Q: Which surface of the target, a winged helix-turn-helix domain-containing protein from Brevundimonas, does this nanobody cover?

Target sequence: MASLPSNSSVVAAKEHLLSGNPLTRMEALVLFGCSNLPEVIFELKRDGYHVTKKNVAYAAAMARINQHAVLKPPANLPIREITFTEYRVSQ

Starting nanobody: DVQLVESGGGLVQPGGSLRLSCAASESISNIYALAWYRQGPGEQRELVAVIFSSGRINYADSVKGRFTISRDNAKNMVYLLMSNLRPEDTAVYYCNRAFKRPWGQGTQVTVSS

A: Numbering each chain sequentially, without an antibody scheme, it covers a target helix bearing Lys14, Glu15, Leu18 and Ser19, the stretch around Asp47 and Tyr49, and the tail from Val89 to Gln91. Every structure and effect on binding here comes from computation, not experiment. Each mutant is built on and compared with the best design so far, the incumbent.

Q: Take S53R with A98G. Binder Ser53 in CDR2 has no lasting contact, and Ala98 in CDR3 grazes target Tyr49. Might this mutant bind more poorly?

A: No, it should bind better, and it becomes the incumbent. Arg53 makes no lasting contact either, while Gly98 brushes target Leu18, Tyr49 and Val89. Binder Arg97 gains a backbone hydrogen bond to target Tyr49, and binder Tyr32 trades its bond to Glu15 for one to the Val11 backbone. Glycine may let CDR3 settle differently, though neither mutation is isolated.

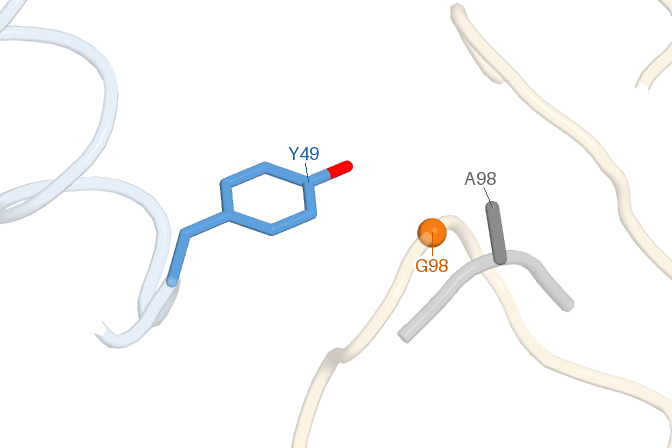
A98G beside target Tyr49, with the old side chain gray, the new one orange and target residues blue. These views use one predicted model apiece and draw its polar contacts as dashes; the text goes by what most predictions agree on, which may be fewer bonds.

Q: Binder Tyr32 in CDR1 rests against target Val11, Lys14, Glu15 and Leu18, and Arg97 has that backbone bond. Does Y32D with R97W improve binding?

A: No, binding is predicted to worsen. Asp32 gives up the ring's contacts and sits near the like-charged target Asp47, while Trp97 only skims Tyr49. Repulsion and the missing bond could both contribute.

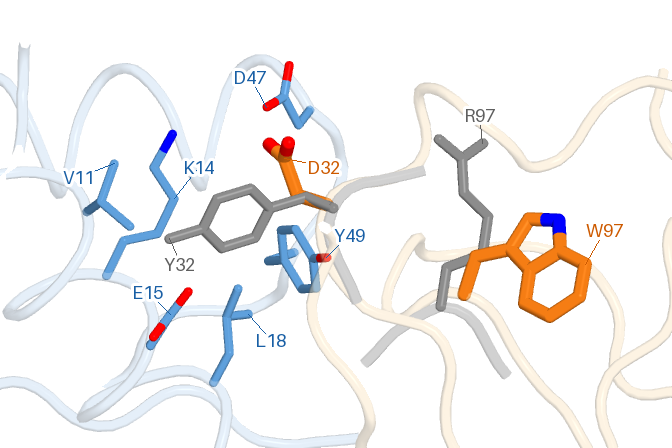
Y32D and R97W with target Val11, Lys14, Glu15, Leu18, Asp47 and Tyr49.

Q: In CDR3, Phe99 lies on target Val89, Ser90 and Gln91, and Arg101 just reaches Gln91. Does F99L with R101H lose or gain affinity?

A: It loses predicted affinity. The mutant cannot be placed reliably, so there are no new contacts to explain the loss.

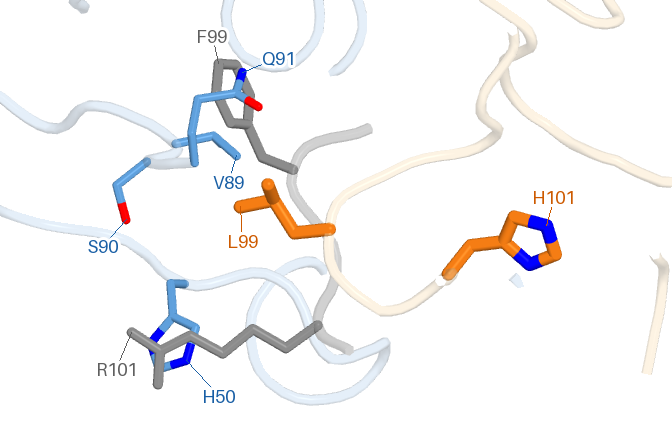
F99L and R101H with target His50, Val89, Ser90 and Gln91.

Q: Binder Ser54 in CDR2 hydrogen-bonds to target Glu15, and Gly98 brushes Leu18, Tyr49 and Val89. Can I order S54D with G98F without losing binding?

A: No, predicted binding drops sharply. The placement is uncertain, but aspartate would face an acidic partner, and a phenyl ring may not fit where glycine sits.

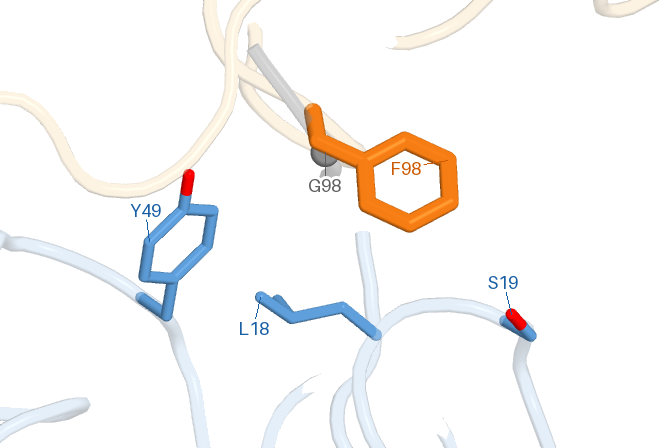
G98F near target Leu18, Ser19 and Tyr49.

Q: G98D with R101L changes that glycine and the arginine near target Gln91. Should I expect poorer binding?

A: Yes, much poorer binding is expected, and no trustworthy arrangement emerges. A carboxylate could be costly among the largely nonpolar target residues around binder position 98, and leucine lacks arginine's hydrogen-bond donors.

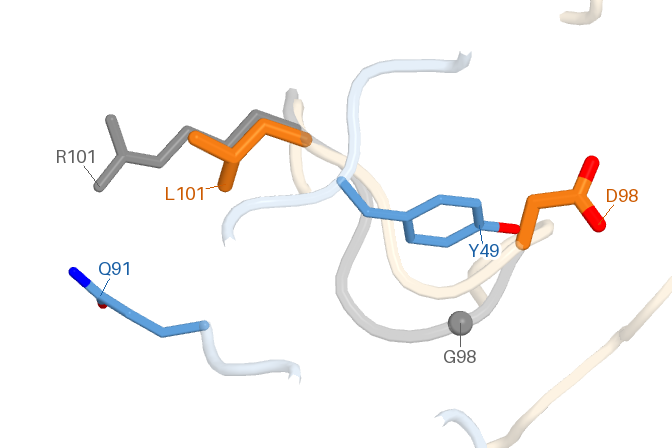
G98D and R101L, laid onto the incumbent's pose, with target Tyr49 and Gln91.

Q: S54V with R101A replaces the binder's hydroxyl at target Glu15 and its light touch on Gln91. Does that improve binding?

A: No, it is predicted to bind worse. Its position on the target is unresolved, although valine clearly cannot supply serine's side-chain hydrogen bond.

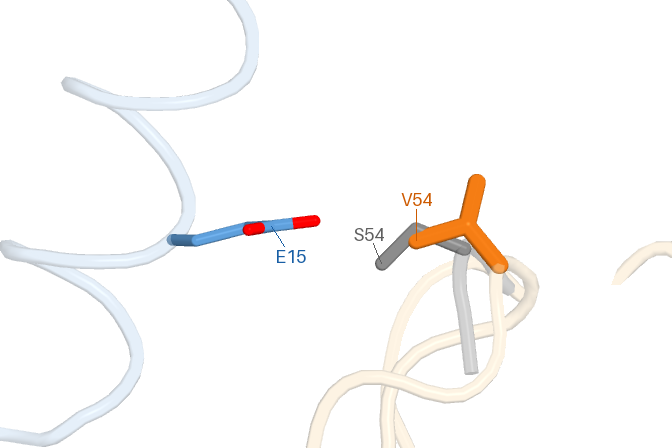
S54V beside target Glu15.

Q: Binder Val50 in CDR2 leans on target Ser19, and Phe99 covers the tail. Is V50I with F99H a gain or a loss?

A: Neither, by prediction, so the incumbent stays. Ile50 meets target Leu18 instead, and His99 keeps Ser90 and Gln91 but lets go of Val89. Both resemble the old side chains in shape, which may explain the tolerance.

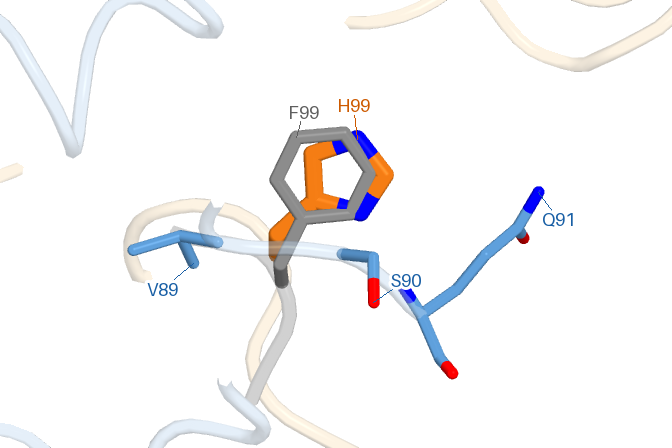
F99H against target Val89, Ser90 and Gln91.

Q: Can I safely order G98Y with R101P, at the binder's light contacts with target Leu18, Tyr49, Val89 and Gln91?

A: No, binding likely falls steeply. No dependable complex is modelled. Tyrosine may crowd the interface, and proline could distort CDR3 by restricting its backbone.

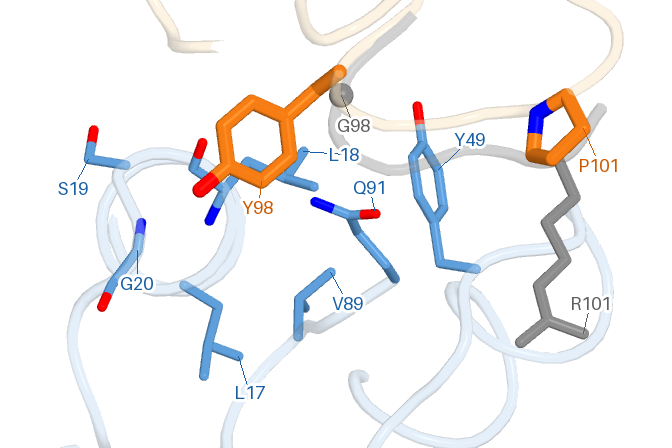
G98Y and R101P amid target Leu18, Ser19, Gly20, Tyr49, Val89 and Gln91.

Q: G98F with F99N changes the glycine near target Leu18 and the ring on the target's tail. Might it bind more poorly?

A: Yes, far poorer binding is expected, with no reliable placement. Phe98 has now accompanied a large loss with different partner mutations, suggesting limited room, though Asn99 also removes nonpolar surface.

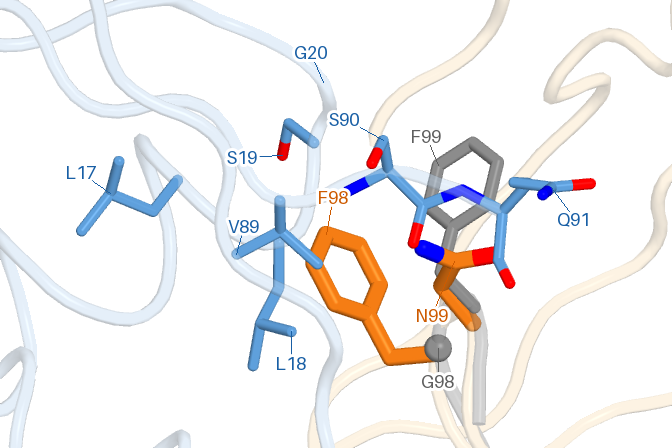
G98F and F99N, laid onto the incumbent's pose, near target Leu18, Ser19, Val89, Ser90 and Gln91.

Q: At those same binder positions, facing target Leu18 and the tail, does G98S with F99L improve binding?

A: No, the prediction is roughly neutral, and neither mutation is kept. Ser98 nestles against target Leu18, and Leu99 retains Val89, Ser90 and Gln91. A small side chain apparently fits at 98. Leucine's adequacy here also casts suspicion on R101H in the earlier F99L mutant.

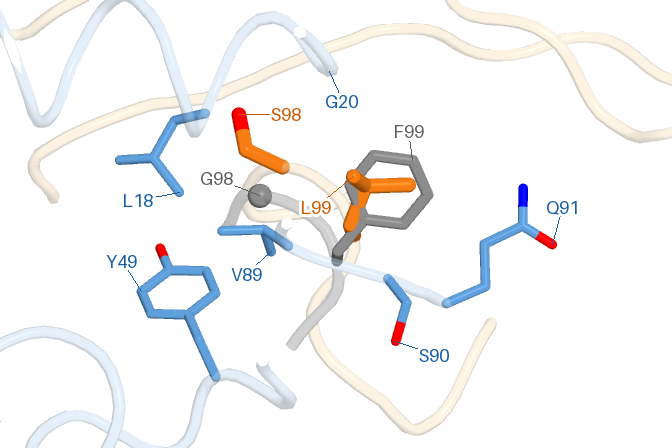
G98S and F99L with target Leu18, Gly20, Tyr49, Val89, Ser90 and Gln91.

Q: Binder Ser54 hydrogen-bonds to target Glu15, and Arg56 forms a salt bridge with it. Does S54K with R56Q gain or lose affinity?

A: It is computed to lose affinity. Without a credible structure the cause is open, but moving the positive charge to 54 does not seem to replace the original arrangement.

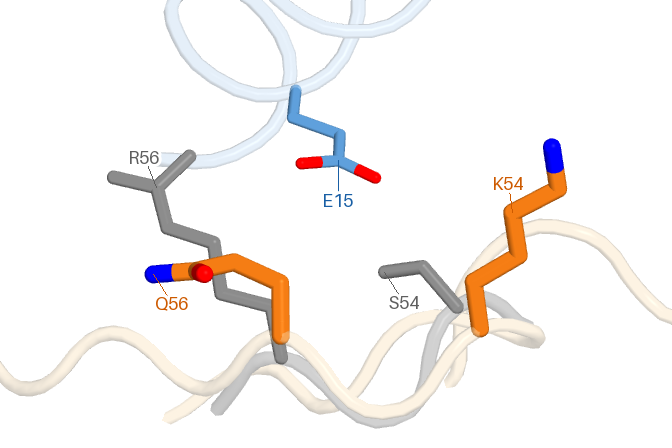
S54K and R56Q around target Glu15.

Q: Binder Tyr32 spans the target helix and bonds to Val11's backbone, while Phe99 covers the tail. Can I order Y32N with F99L without losing binding?

A: Yes, binding should improve, and this becomes the incumbent. Asn32 only grazes target Lys14 and Leu18, and Leu99 holds Val89 and Gln91. Binder Ala33 now meets Leu18, while binder Phe52 leaves it, and binder Leu47 and Asn58 lose their grip on Ser19. Removing the large ring may let CDR1 approach closer, but the contacts alone hardly explain the gain.

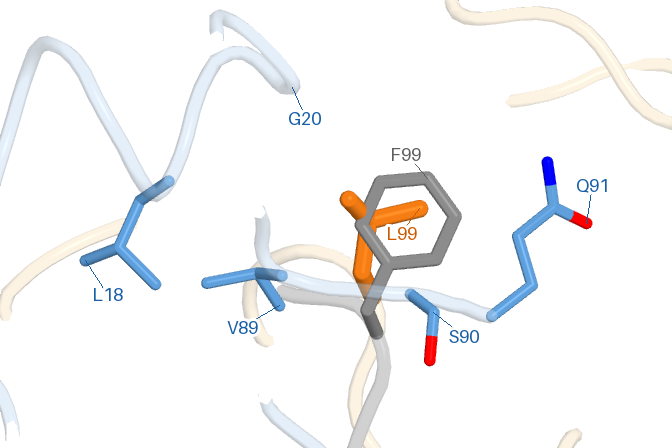
F99L with target Leu18, Gly20, Val89, Ser90 and Gln91.

Q: Binder Val50 now skims target Ser19, and Arg56 still pairs with Glu15. Might V50Q with R56D bind more poorly?

A: Yes, poorer binding is expected. Gln50 hydrogen-bonds to target Ser19 and the Leu18 backbone, but Asp56 puts negative charge beside Glu15. Repulsion plausibly outweighs the new bonds.

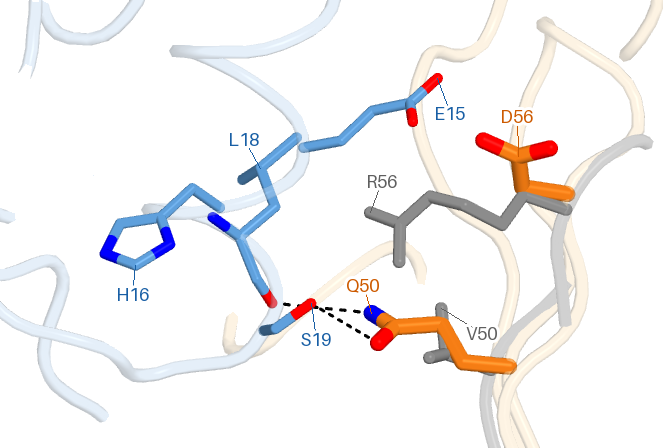
V50Q and R56D with target Glu15, His16, Leu18 and Ser19.

Q: Binder Asn32 grazes target Lys14 and Leu18, and Phe52 in CDR2 rests on Glu15. Does N32L with F52L improve binding?

A: Yes, in the prediction, and both carry into a new incumbent. Leu32 sits snugly against target Lys14 and Leu18, and Leu52 stays on Glu15. Binder Ser54 adds a backbone hydrogen bond to Glu15, while Arg56 loses its salt bridge. Leucine plausibly suits the nonpolar patch formed by Leu18 and the lysine's carbon chain, though the credit cannot be divided.

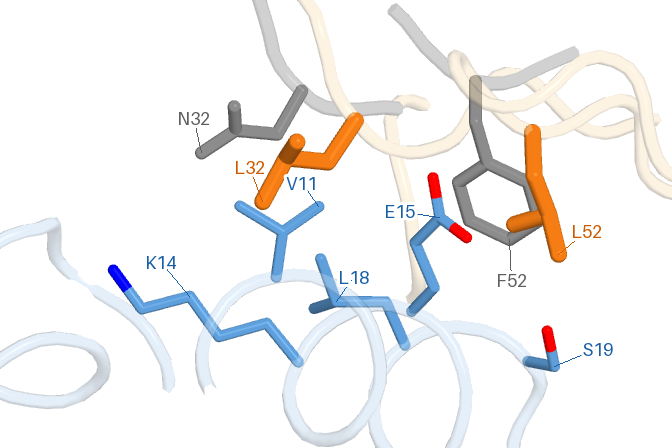
N32L and F52L along target Val11, Lys14, Glu15, Leu18 and Ser19.

Q: Binder Leu52 touches target Glu15, and Arg101 now lies against His50 and Gln91, hydrogen-bonding to His50 and the Gln91 backbone. Does L52F with R101G lose or gain affinity?

A: It loses a great deal of predicted affinity. Phe52 reaches target Glu15 and Leu18, and binder Arg56 regains its salt bridge, but Gly101 holds nothing. Binder Arg45 and Leu99 lose Gln91, and Ser54 loses its backbone bond. Since earlier incumbents carry Phe52, removing Arg101 is the likelier cause.

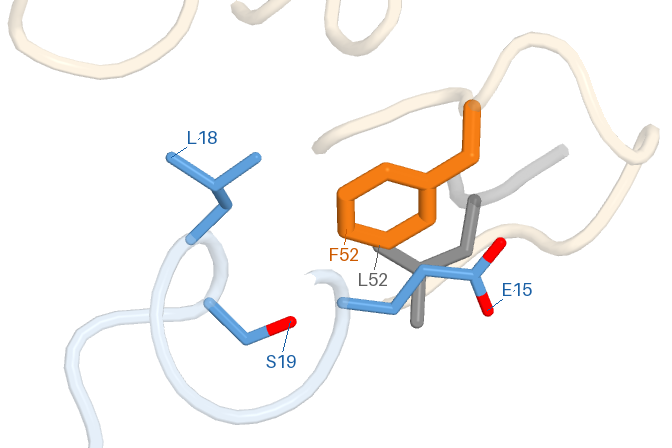
L52F beside target Glu15, Leu18 and Ser19.

Q: Binder Ser54 bonds to target Glu15 through backbone and side chain, and Leu99 covers Val89 and Gln91. Can I order S54N with L99N without worry?

A: No, binding likely drops a long way. Asn54 merely brushes target Glu15. Asn99 bonds to the Val89 backbone and touches Ser90, but binder Arg101 no longer lies against His50 and Gln91. That new bond seems a poor exchange for the lost packing and serine's bonds.

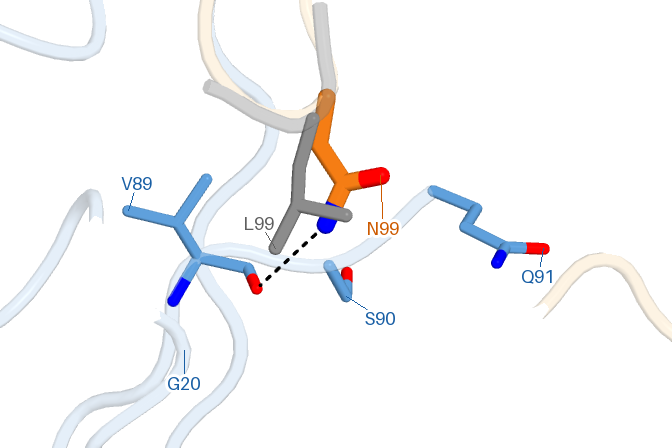
L99N with target Gly20, Val89, Ser90 and Gln91.

Q: Besides Ser54 at target Glu15, consider Lys100 in CDR3, which bonds to the target's Asp47 backbone and lies along Gly48 and Tyr49. Should S54F with K100R bind more poorly?

A: Yes, poorer binding is expected. Arg100 keeps the bond and Tyr49 but loses Gly48. Phe54 just skims target Leu4, Val11 and Glu15, and its missing hydrogen bonds are probably the greater cost.

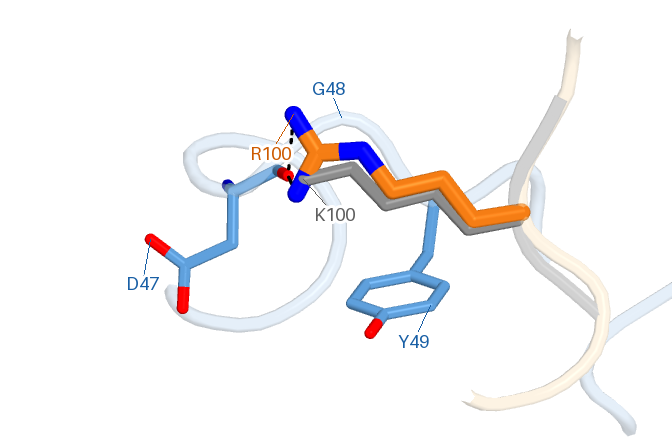
K100R with target Asp47, Gly48 and Tyr49.

Q: Binder Leu32 sits against target Lys14 and Leu18, and Val50 is at the edge of Ser19. Does L32M with V50F improve binding?

A: No, predicted binding is far worse. The complex is too uncertain for contacts to explain it. A ring at 50 might crowd the target helix, but methionine cannot be cleared.

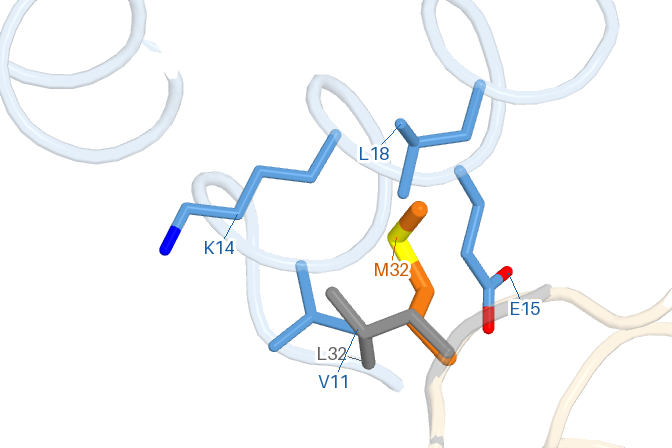
L32M, laid onto the incumbent's pose, with target Val11, Lys14, Glu15 and Leu18.

Q: Ala33 in CDR1 touches target Leu18, and binder Arg53 grazes Val11 and Glu15. Is A33K with R53I a gain or a loss?

A: A large predicted loss. Lys33 stays on target Leu18 and bonds to its backbone and to Gln91, while Ile53 makes a backbone bond to Glu15. But the nanobody shifts: its Leu99 moves from Val89 and Gln91 to Gly48 and Tyr49, and its Arg45 loses Gln91. The long lysine may be forcing that rearrangement.

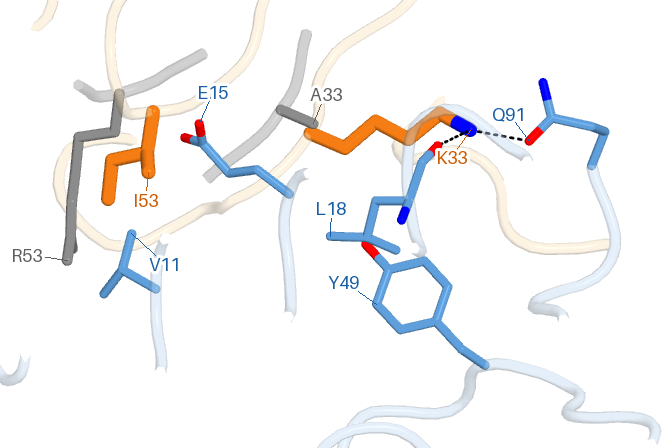
A33K and R53I with target Val11, Glu15, Leu18, Tyr49 and Gln91.

Q: Which design comes out best?

A: The incumbent carrying Y32L, F52L, S53R, A98G and F99L. It is predicted to bind far better than the starting nanobody, with moderate confidence in the modelled interface.

Final sequence: DVQLVESGGGLVQPGGSLRLSCAASESISNILALAWYRQGPGEQRELVAVILRSGRINYADSVKGRFTISRDNAKNMVYLLMSNLRPEDTAVYYCNRGLKRPWGQGTQVTVSS

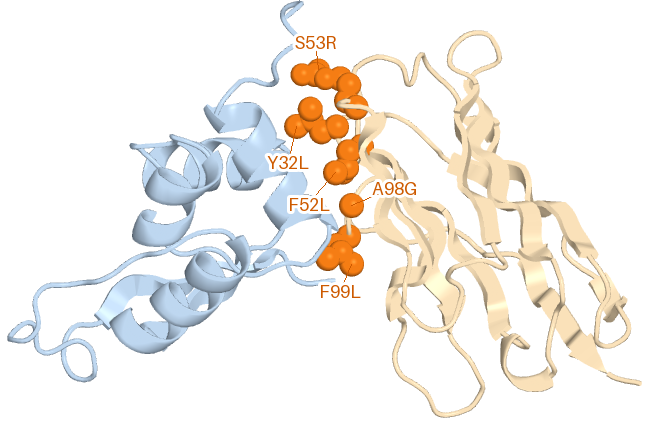
The final complex, with the target pale blue, the binder pale orange and the side chains that differ from the start as orange spheres.

Q: What does this target want from a binder?

A: On the target helix, the predictions favor compact nonpolar side chains: binder Leu32 against Lys14 and Leu18, Ala33 against Leu18, and Leu52 against Glu15. They favor Ser54 hydrogen-bonding to Glu15, whereas the salt bridge from binder Arg56 appears dispensable.

In CDR3 they favor a tiny residue at 98, and leucine or a ring at 99 to cover the target's tail. Binder Arg97 bonds through its backbone to Tyr49, Lys100 reaches the Asp47 backbone, and Arg101 engages His50 and Gln91. The framework's Arg45 and Trp103 also hold target Gln91.

They disfavor acidic side chains near target Glu15 or Asp47, bulk or negative charge at binder position 98, asparagine at 99, and every replacement tried for Ser54 or Arg101. Because the mutations come in pairs, each preference is an inference, firmest where it recurs with different partners.